# Reshaping a minibinder for a DUF4192 family protein

A tryptophan, set in a helix among other aromatic and aliphatic residues, marks the binding site on this DUF4192 family protein from Actinoplanes derwentensis. The binder is a helical minibinder of 78 residues. All structures and changes in binding described here are predictions, not measurements.

Target sequence: MRTARAPAATRDRQPHPAPRLHPLRLPAGRHTLRSLGLAGPRRSHVRRGGRPLPNRDAKAALLTPDTAATGEAIQQAIIEATARLQMLGDDLDEAGVSAIAEALRQHANGISPDEAELAWLLVLLTHPSVCNRASGRTEPNQQHLAFWIEITRRAPEPFVLAPATLLAFTAWRFGDGMIATLAAERALNIDPANETALAILYAVNAGISAAEIERSIDDQSTASRREDDHGK

Starting binder: MDKHIKEFLKELGLIIFNEDDDEVEKKQEEAKEEMKEKLKKYNKENGKDNSDAIDRILIFFDFLDNYLFFLREKRKKK

Predicted starting complex, target first:
């Protein structure tokens, strides 16, 4: 059974269908219009001259869309990937896991996906089950953060929601609240109701870190076992 | 940090590590509903009818619940 829960309604409250063990819901597919959110980003000068820039504007440059994201090469590759996906049948999750694992492995070796590989990953990521698999394969480290930054910068706008959401989640887990915020705002620009992005913005604004949550769980687990006082 | 969030996190952590899988889902849902009612009551008692703020916290509670399951599954090594 697929994770067909949240998409049914307005997402306010869904009874759980109980089958998903990786319940990080990333909306798939369609965009909703953003309402008004006109806070045009204050673009700042960048990277020339190489000295300290304002904190937030300096990090915002890390998510500047790649100019190739509007180019003909990626557009054509997405058309071909979409056709390939329609011929896939029931192997969607396996294809998604394979594409994610291969892309991460190649990136660890300094190899970025070419346009066909990027397009394949992007069309697969429009499906929530693939997004959940991607989150499970992603670790909160510099290498995976750089990977999702690259995919987010290179994704055409109709396909940026999932990478941006994964980036926001990864950055929040890593402890980079600025990147988490920028990525969540990219996702909300596409889908203002994206619950993962909203939750990450809430967490960053409230000062709730993934590390704090994990320490709380570790402390409870240690106290429950009661083995040694080898405290940290 | 909001006191209610710290309380909810502590309660969820105890549920996740101390209950059988069959009980975890039920108790998580009860904890979320209980905290929702506490937030509505707190908001009403402080003369504030801010449904947007409550909605954002509830969205965060769902995310937190999902994140704790995510962490449990990563640690489960079975």
């Amino acid at each position: 059974m697929r994770t067909a829960r949240a998409p049914a309604a307005t997402r306010d409250r869904q009874p759980h269908p109980a089958p998903r063990l990786h319940p990080l819901r990333l909306p798939a597919g369609r965009h909703t219009l953003r309402s008004l959110g006109l806070a045009g980003p204050r673009r700042s000068h960048v990277r020339r001259g190489g000295r300290p820039l304002p904190n937030r504007d300096a990090k915002a440059a890390l998510l500047t869309p790649d100019t190739a994201a509007t180019g003909e090469a990626i557009q054509q590759a997405i058309i071909e990937a979409t056709a390939r996906l329609q011929m896939l049948g029931d192997d969607l999750d396996e294809a998604g896991v394979s594409a994610i694992a291969e892309a991460l492995r190649q990136h660890a070796n300094g190899i970025s996906p070419d346009e066909a590989e990027l397009a394949w990953l992007l069309v697969l990521l429009t499906h929530p089950s693939v997004c959940n698999r991607a989150s499970g394969r992603t670790e909160p480290n510099q290498q995976h953060l750089a990977f999702w930054i690259e995919i987010t910068r290179r994704a055409p706008e109709p396909f940026v929601l999932a990478p941006a959401t994964l980036l926001a989640f990864t950055a929040w887990r890593f402890g980079d609240g600025m990147i988490a915020t920028l990525a969540a705002e990219r996702a909300l620009n596409i889908d203002p109701a994206n619950e993962t992005a909203l939750a990450i913005l809430y967490a960053v604004n409230a000062g709730i870190s993934a590390a704090e949550i994990e320490r709380s769980i570790d402390d409870q687990s240690t106290a429950s076992r009661r083995e040694d006082d080898h405290g940290k | 940090m909001d006191k209610h969030i710290k309380e909810f996190l502590k309660e969820l952590g105890l549920i996740i590590f101390n209950e059988d899988d069959d009980e975890v889902e039920k108790k998580q849902e009860e904890a979320k509903e209980e905290m929702k009612e506490k937030l509505k009551k707190y908001n009403k008692e402080n003369g504030k009818d801010n449904s947007d703020a409550i909605d954002r916290i509830l969205i965060f509670f769902d995310f937190l619940d999902n994140y704790l399951f995510f962490l449990r599954e990563k640690r489960k090594k079975k």

Each step mutates the parent sequence, meaning the best binder so far, and is compared with it.

## Step 1: F69R/R75Q

In the binder's third helix, Phe69 has no steady target contact and Arg75 forms a salt bridge with target Asp218. Does F69R/R75Q undermine the parent's predicted binding?

Result: No, it keeps pace, and the parent is retained. The pose shifts, and neither new residue holds a contact, so the salt bridge appears dispensable in this setting.

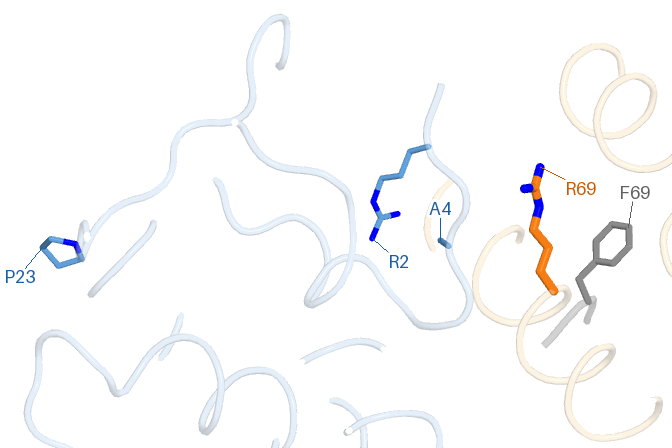
F69R near target Arg2, Ala4 and Pro23, with the old side chain gray, the new one orange and target residues blue. Throughout, dashed lines are the polar contacts of just the one model drawn; a bond that most other predictions lack is treated as absent in the text.

## Step 2: K10A/Y67V

Lys10, in the binder's first helix, makes a backbone hydrogen bond with target Gln220. Binder Tyr67, in the third, rests against target Phe169, Trp172, Arg173 and Ile213 and hydrogen-bonds to Glu214. Does K10A/Y67V reduce predicted affinity?

Result: Yes, sharply. In a shifted pose, Ala10 only grazes Gln220 and Val67 reaches just Trp172. Valine has neither tyrosine's broad ring nor its hydroxyl, a likely cause, though the mutations are not separated.

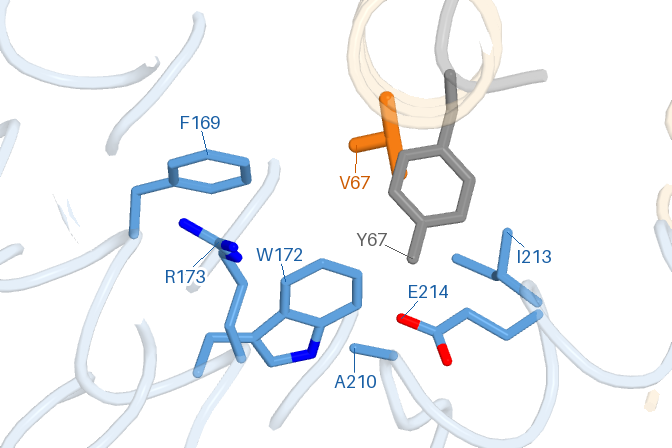
Y67V with target Phe169, Trp172, Arg173, Ile213 and Glu214.

## Step 3: K36L/R75E

Consider K36L/R75E. Binder Lys36, in the second helix, has no steady target contact, while Arg75 pairs with target Asp218. Does the change raise, lower or preserve predicted binding?

Result: It lowers it. The binder moves, and neither replacement engages the target. Since glutamine at 75 was tolerated, repulsion between glutamate and Asp218 is a better guess than bridge loss alone, although K36L may contribute.

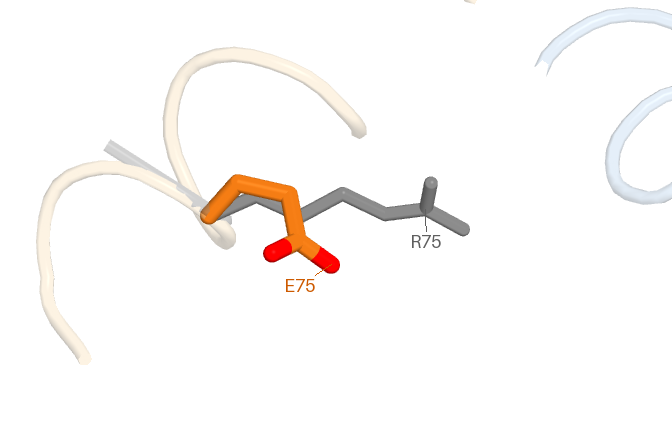
R75E, with the old binder laid onto the new pose and no target residue close enough to draw.

## Step 4: E25K/L71E

Binder Glu25, in the second helix, makes no lasting target contact, and Leu71, in the third, lies against target Glu214. Does E25K/L71E undermine the parent's modelled fit?

Result: Yes, severely, and no reliable pose emerges. Replacing a nonpolar side chain with an acid beside Glu214 plausibly costs packing and adds repulsion.

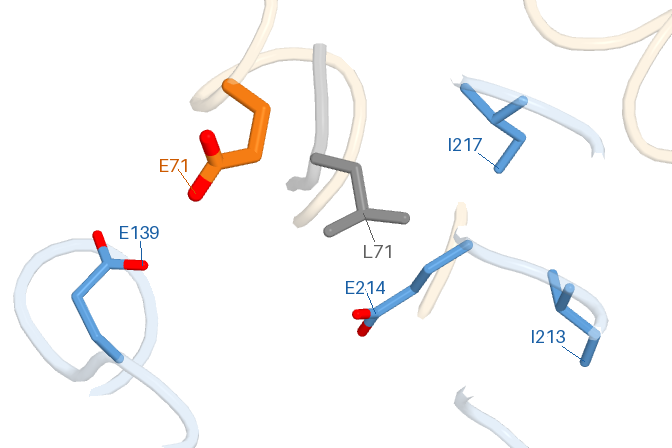
L71E with target Glu139, Ile213, Glu214 and Ile217.

## Step 5: I5F/F60S/E73M

Binder Ile5, in the first helix, touches target Tyr202 and Ile208. In the third, Phe60 covers those two plus Ala199 and Ala203, while Glu73 has no steady partner. Does I5F/F60S/E73M reduce expected affinity?

Result: Yes, greatly, and the binder cannot be placed with confidence. Small, polar serine would leave this hydrophobic patch uncovered, and Phe5 might crowd it, but no mutation is isolated.

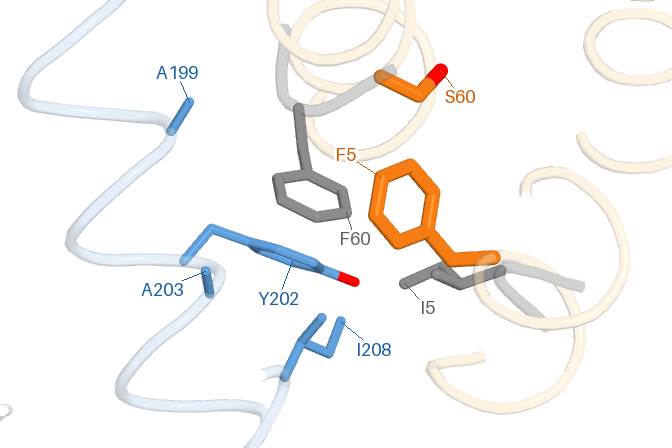
F60S and I5F laid onto the earlier pose, with target Ala199, Tyr202, Ala203 and Ile208.

## Step 6: E25K/N66D/L68F

Consider E25K/N66D/L68F. Binder Glu25 has no steady target contact, while third-helix residues Asn66 and Leu68 meet target Pro23 and Ile217, respectively. Does predicted binding rise, fall or hold?

Result: It falls. Lys25 finds no partner, Asp66 brushes target Arg20 and Leu21, and Phe68 stays on Ile217. The pose shifts and binder Leu64 leaves target Ile213, perhaps because the bulkier ring disturbs nearby packing.

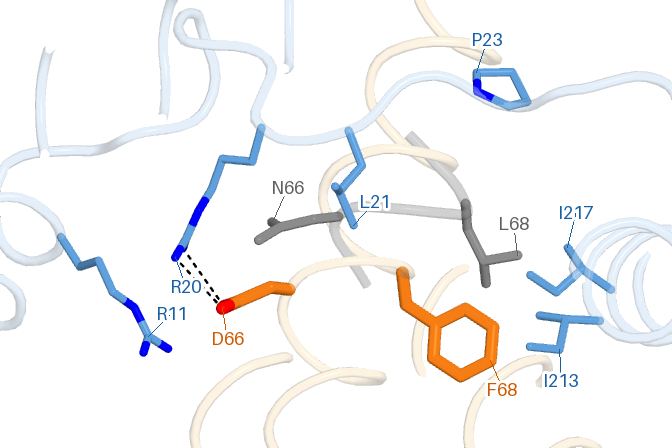
N66D and L68F with target Arg20, Leu21, Pro23, Ile213 and Ile217.

## Step 7: K10Q/F70I/R75A

Binder Phe70, in the third helix, nestles against target Ser135, Phe169 and Arg173. Binder Lys10 and Arg75 bond to target Gln220 and Asp218. Does K10Q/F70I/R75A undermine the predicted interaction?

Result: Yes, heavily. The pose changes, Gln10 skims target Ser216 and Gln220, and Ile70 and Ala75 lose contact. Branched isoleucine probably cannot replace a flat ring here, though the lost polar bonds may add to the cost.

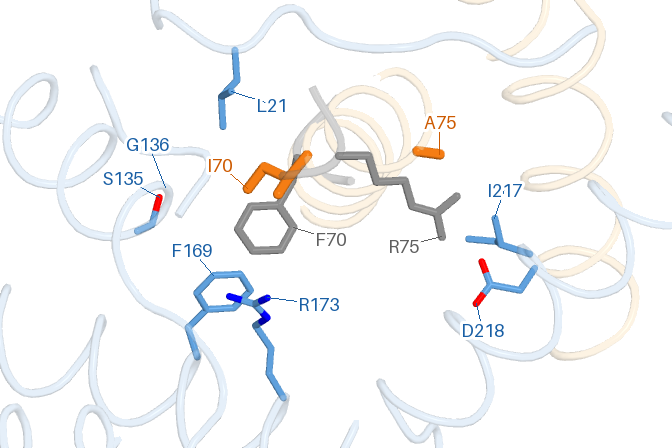
F70I and R75A with target Ser135, Phe169, Arg173 and Asp218.

## Step 8: L9F/R75Q

Binder Leu9, in the first helix, sits on target Ile213 and Ser216, and Arg75 pairs with target Asp218. Does L9F/R75Q reduce computed affinity?

Result: Yes, it reduces it. In an altered pose, Phe9 meets target Ile208 and Ile213, and Gln75 has no partner. R75Q was tolerated in step 1, so suspicion falls on the larger ring at 9.

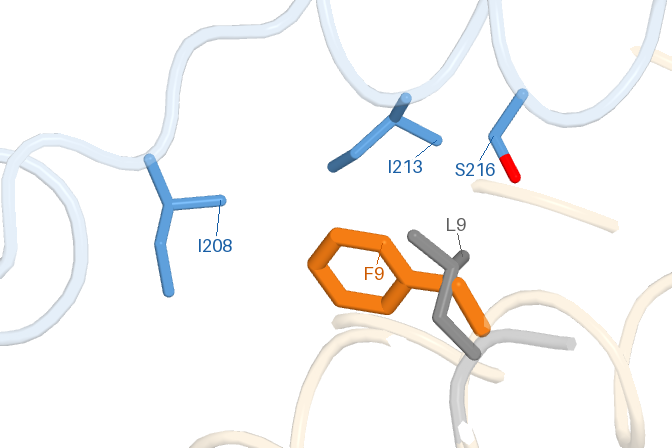
L9F with target Ile208, Ile213 and Ser216.

## Step 9: D2P/L14E

Consider D2P/L14E. Binder Asp2, in the opening loop, has no steady target contact, and Leu14, in the first helix, grazes target Gln220. Is predicted binding raised, lowered or preserved?

Result: It is raised, and this variant becomes the parent. Pro2 rests on target Ile208, while Glu14 still only grazes Gln220. Binder Leu9 gains target Ile217, and Phe69 gains target Arg20. Proline may help by offering a nonpolar surface, while glutamate may suit a largely exposed position.

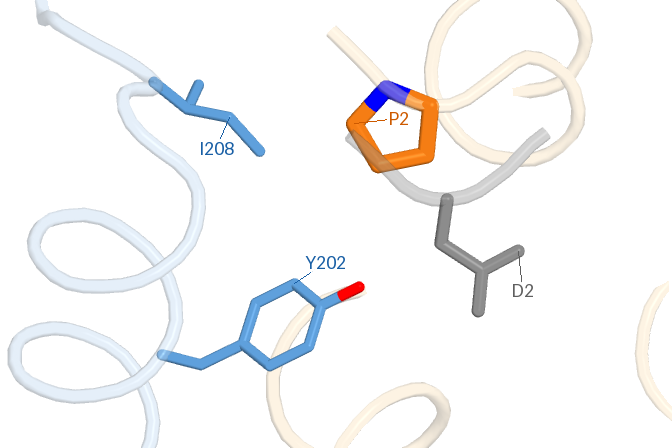
D2P with target Tyr202 and Ile208.

## Step 10: F17D/E25Y/R56L

Binder Phe17, in a loop, touches target Ile217, and Glu25 now meets target Arg20. Binder Arg56, in the third helix, skims target Leu198 and Tyr202. Does F17D/E25Y/R56L undermine the parent's predicted binding?

Result: No, it builds on it, and all three mutations carry forward. Asp17 hydrogen-bonds to target Ser221 and forms a salt bridge with Arg225. Leu56 packs against target Leu36, Leu38 and Tyr202, while Tyr25 makes no steady contact. As the pose shifts, binder Leu12 and Ile16 take up Ile217, and Pro2 leaves target Ile208. Matching acid to base and leucine to a hydrophobic patch could both explain the gain.

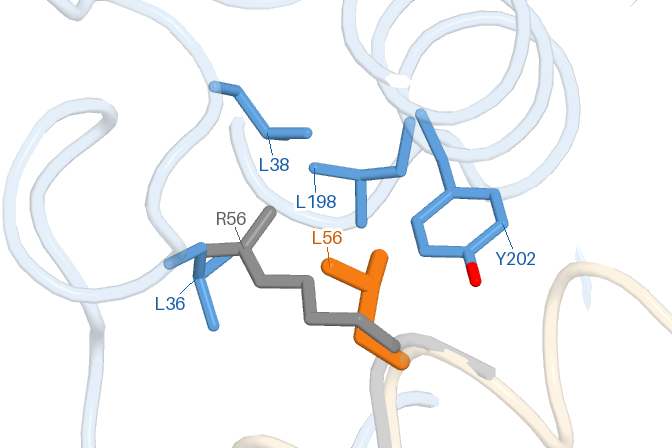
R56L with target Leu36, Leu38, Leu198 and Tyr202, the old binder laid onto the new pose.

## Step 11: N43Q/D62S/F70L

Binder Asn43, in the second helix, has no steady target contact. In the third, Asp62 lies near the like-charged target Glu195, and Phe70 contacts target Ser135, Phe169 and Arg173. Does N43Q/D62S/F70L reduce predicted affinity?

Result: Yes, by a wide margin. The binder shifts, and no new side chain holds a contact. Any relief of repulsion seems outweighed by losing the ring at 70, echoing step 7.

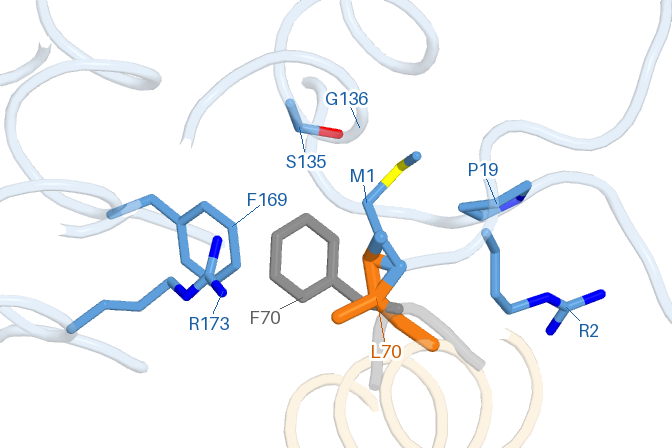
F70L with target Ser135, Gly136, Phe169 and Arg173.

## Step 12: D55E/N66D

Consider D55E/N66D, both in the binder's third helix. Asp55 has no steady target partner, while Asn66 now rests on target Arg20 and hydrogen-bonds to its backbone. Does modelled binding rise, fall or hold?

Result: It falls. Glu55 remains unengaged, and Asp66 trades Arg20 for a salt bridge with target Arg2. Aspartate lacks asparagine's hydrogen-bond donor, which may matter beside this target loop.

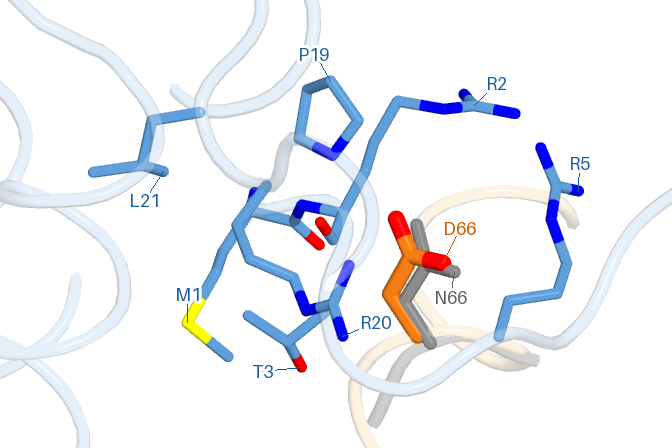
N66D with target Arg2, Pro19, Arg20 and Leu21.

## Step 13: I16T/F63I/F70I

Binder Ile16, in a loop, touches target Ile217. In the third helix, Phe63 sits among target Leu21, Phe169, Trp172, Thr196, Ala199 and Ile200, and Phe70 also meets Phe169. Does I16T/F63I/F70I undermine the predicted complex?

Result: Yes, drastically, leaving no dependable pose. Removing both rings probably hollows out the central packing, though their shares cannot be separated from that of I16T.

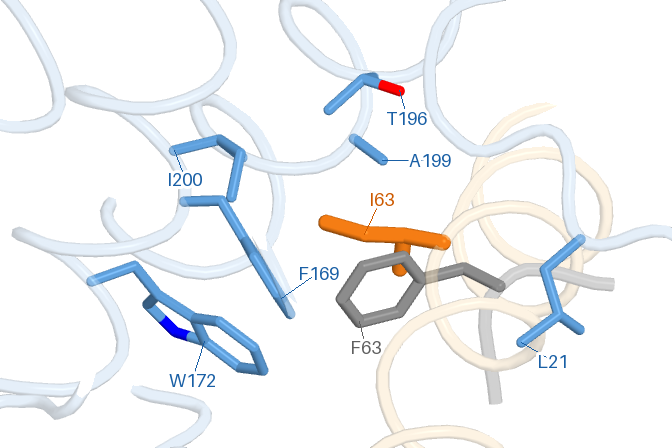
F63I with target Leu21, Phe169, Trp172, Thr196, Ala199 and Ile200.

## Step 14: N66D/K78Q

Binder Asn66 bonds to the backbone of target Arg20, and terminal Lys78 has no steady target contact. Does N66D/K78Q reduce expected affinity?

Result: Yes, steeply. Asp66 merely brushes target His16, Gln78 stays free, and binder Leu9 and Leu12 leave target Ile217 in a shifted pose. Every variant carrying N66D scores below its parent, suggesting that the neutral amide suits this spot better.

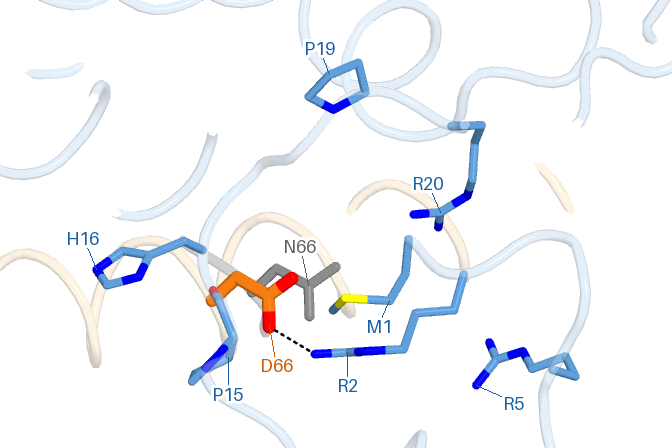
N66D with target Arg2, His16, Pro19 and Arg20.

## Step 15: H4Q/D55E

Consider H4Q/D55E. Binder His4, in the first helix, grazes target Tyr202, and Asp55 has no steady partner. Does the pair raise, lower or preserve predicted binding?

Result: It lowers it greatly. Gln4 makes no lasting contact, and Glu55 skims target His31. The pose moves, drawing binder Leu9 and Leu12 off target Ile217, but the mutated residues' slight contacts do not explain so large a loss.

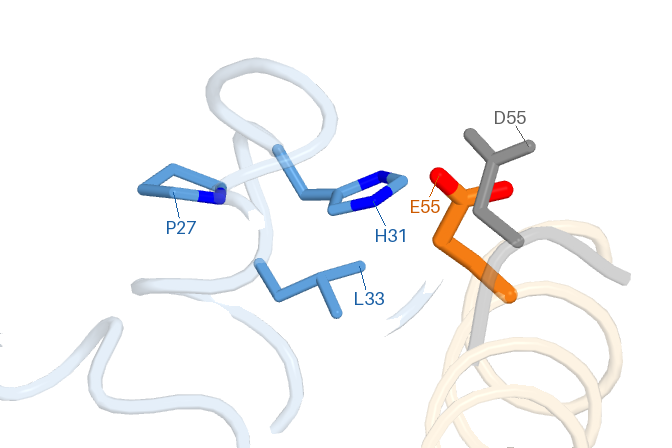
D55E with target Pro27, His31 and Leu33.

## What does this target want from a binder?

The best design is the step 10 variant, carrying D2P/L14E/F17D/E25Y/R56L. It has a confidently modelled interface and is predicted to bind far better than the start.

Final binder: MPKHIKEFLKELGEIIDNEDDDEVYKKQEEAKEEMKEKLKKYNKENGKDNSDAIDLILIFFDFLDNYLFFLREKRKKK

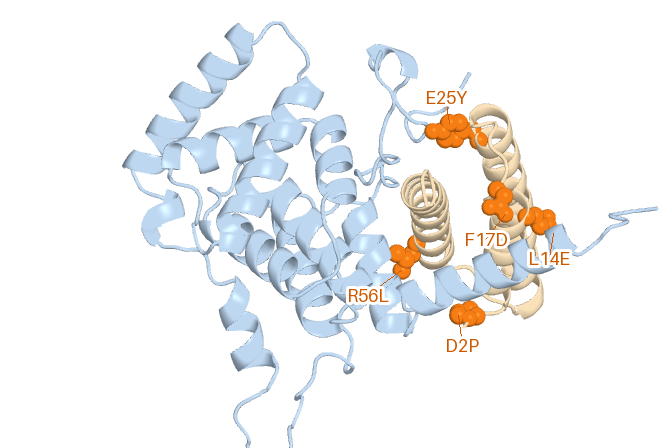
The final complex, with the target pale blue, the binder pale orange and side chains that differ from the start as orange spheres.

The predictions favor an aromatic face on the binder's third helix: Phe60 against target Tyr202 and Ile208, Phe63 and Tyr67 against Phe169 and Trp172, and Phe70 between Ser135, Phe169 and Arg173. Around it they favor aliphatic side chains, with binder Leu56 on target Leu36 and Leu38, and binder Leu9, Leu12 and Ile16 on target Ile217. At the edges, they favor an acid at binder position 17 facing target Arg225 and a neutral amide at 66 beside the Arg20 backbone. The salt bridge from binder Arg75 looks optional.

The predictions argue against shrinking the aromatic residues, enlarging binder Leu9 or Leu68, and placing acids at binder positions 66, 71 or 75. Because mutations always come in groups, each of these preferences is an inference.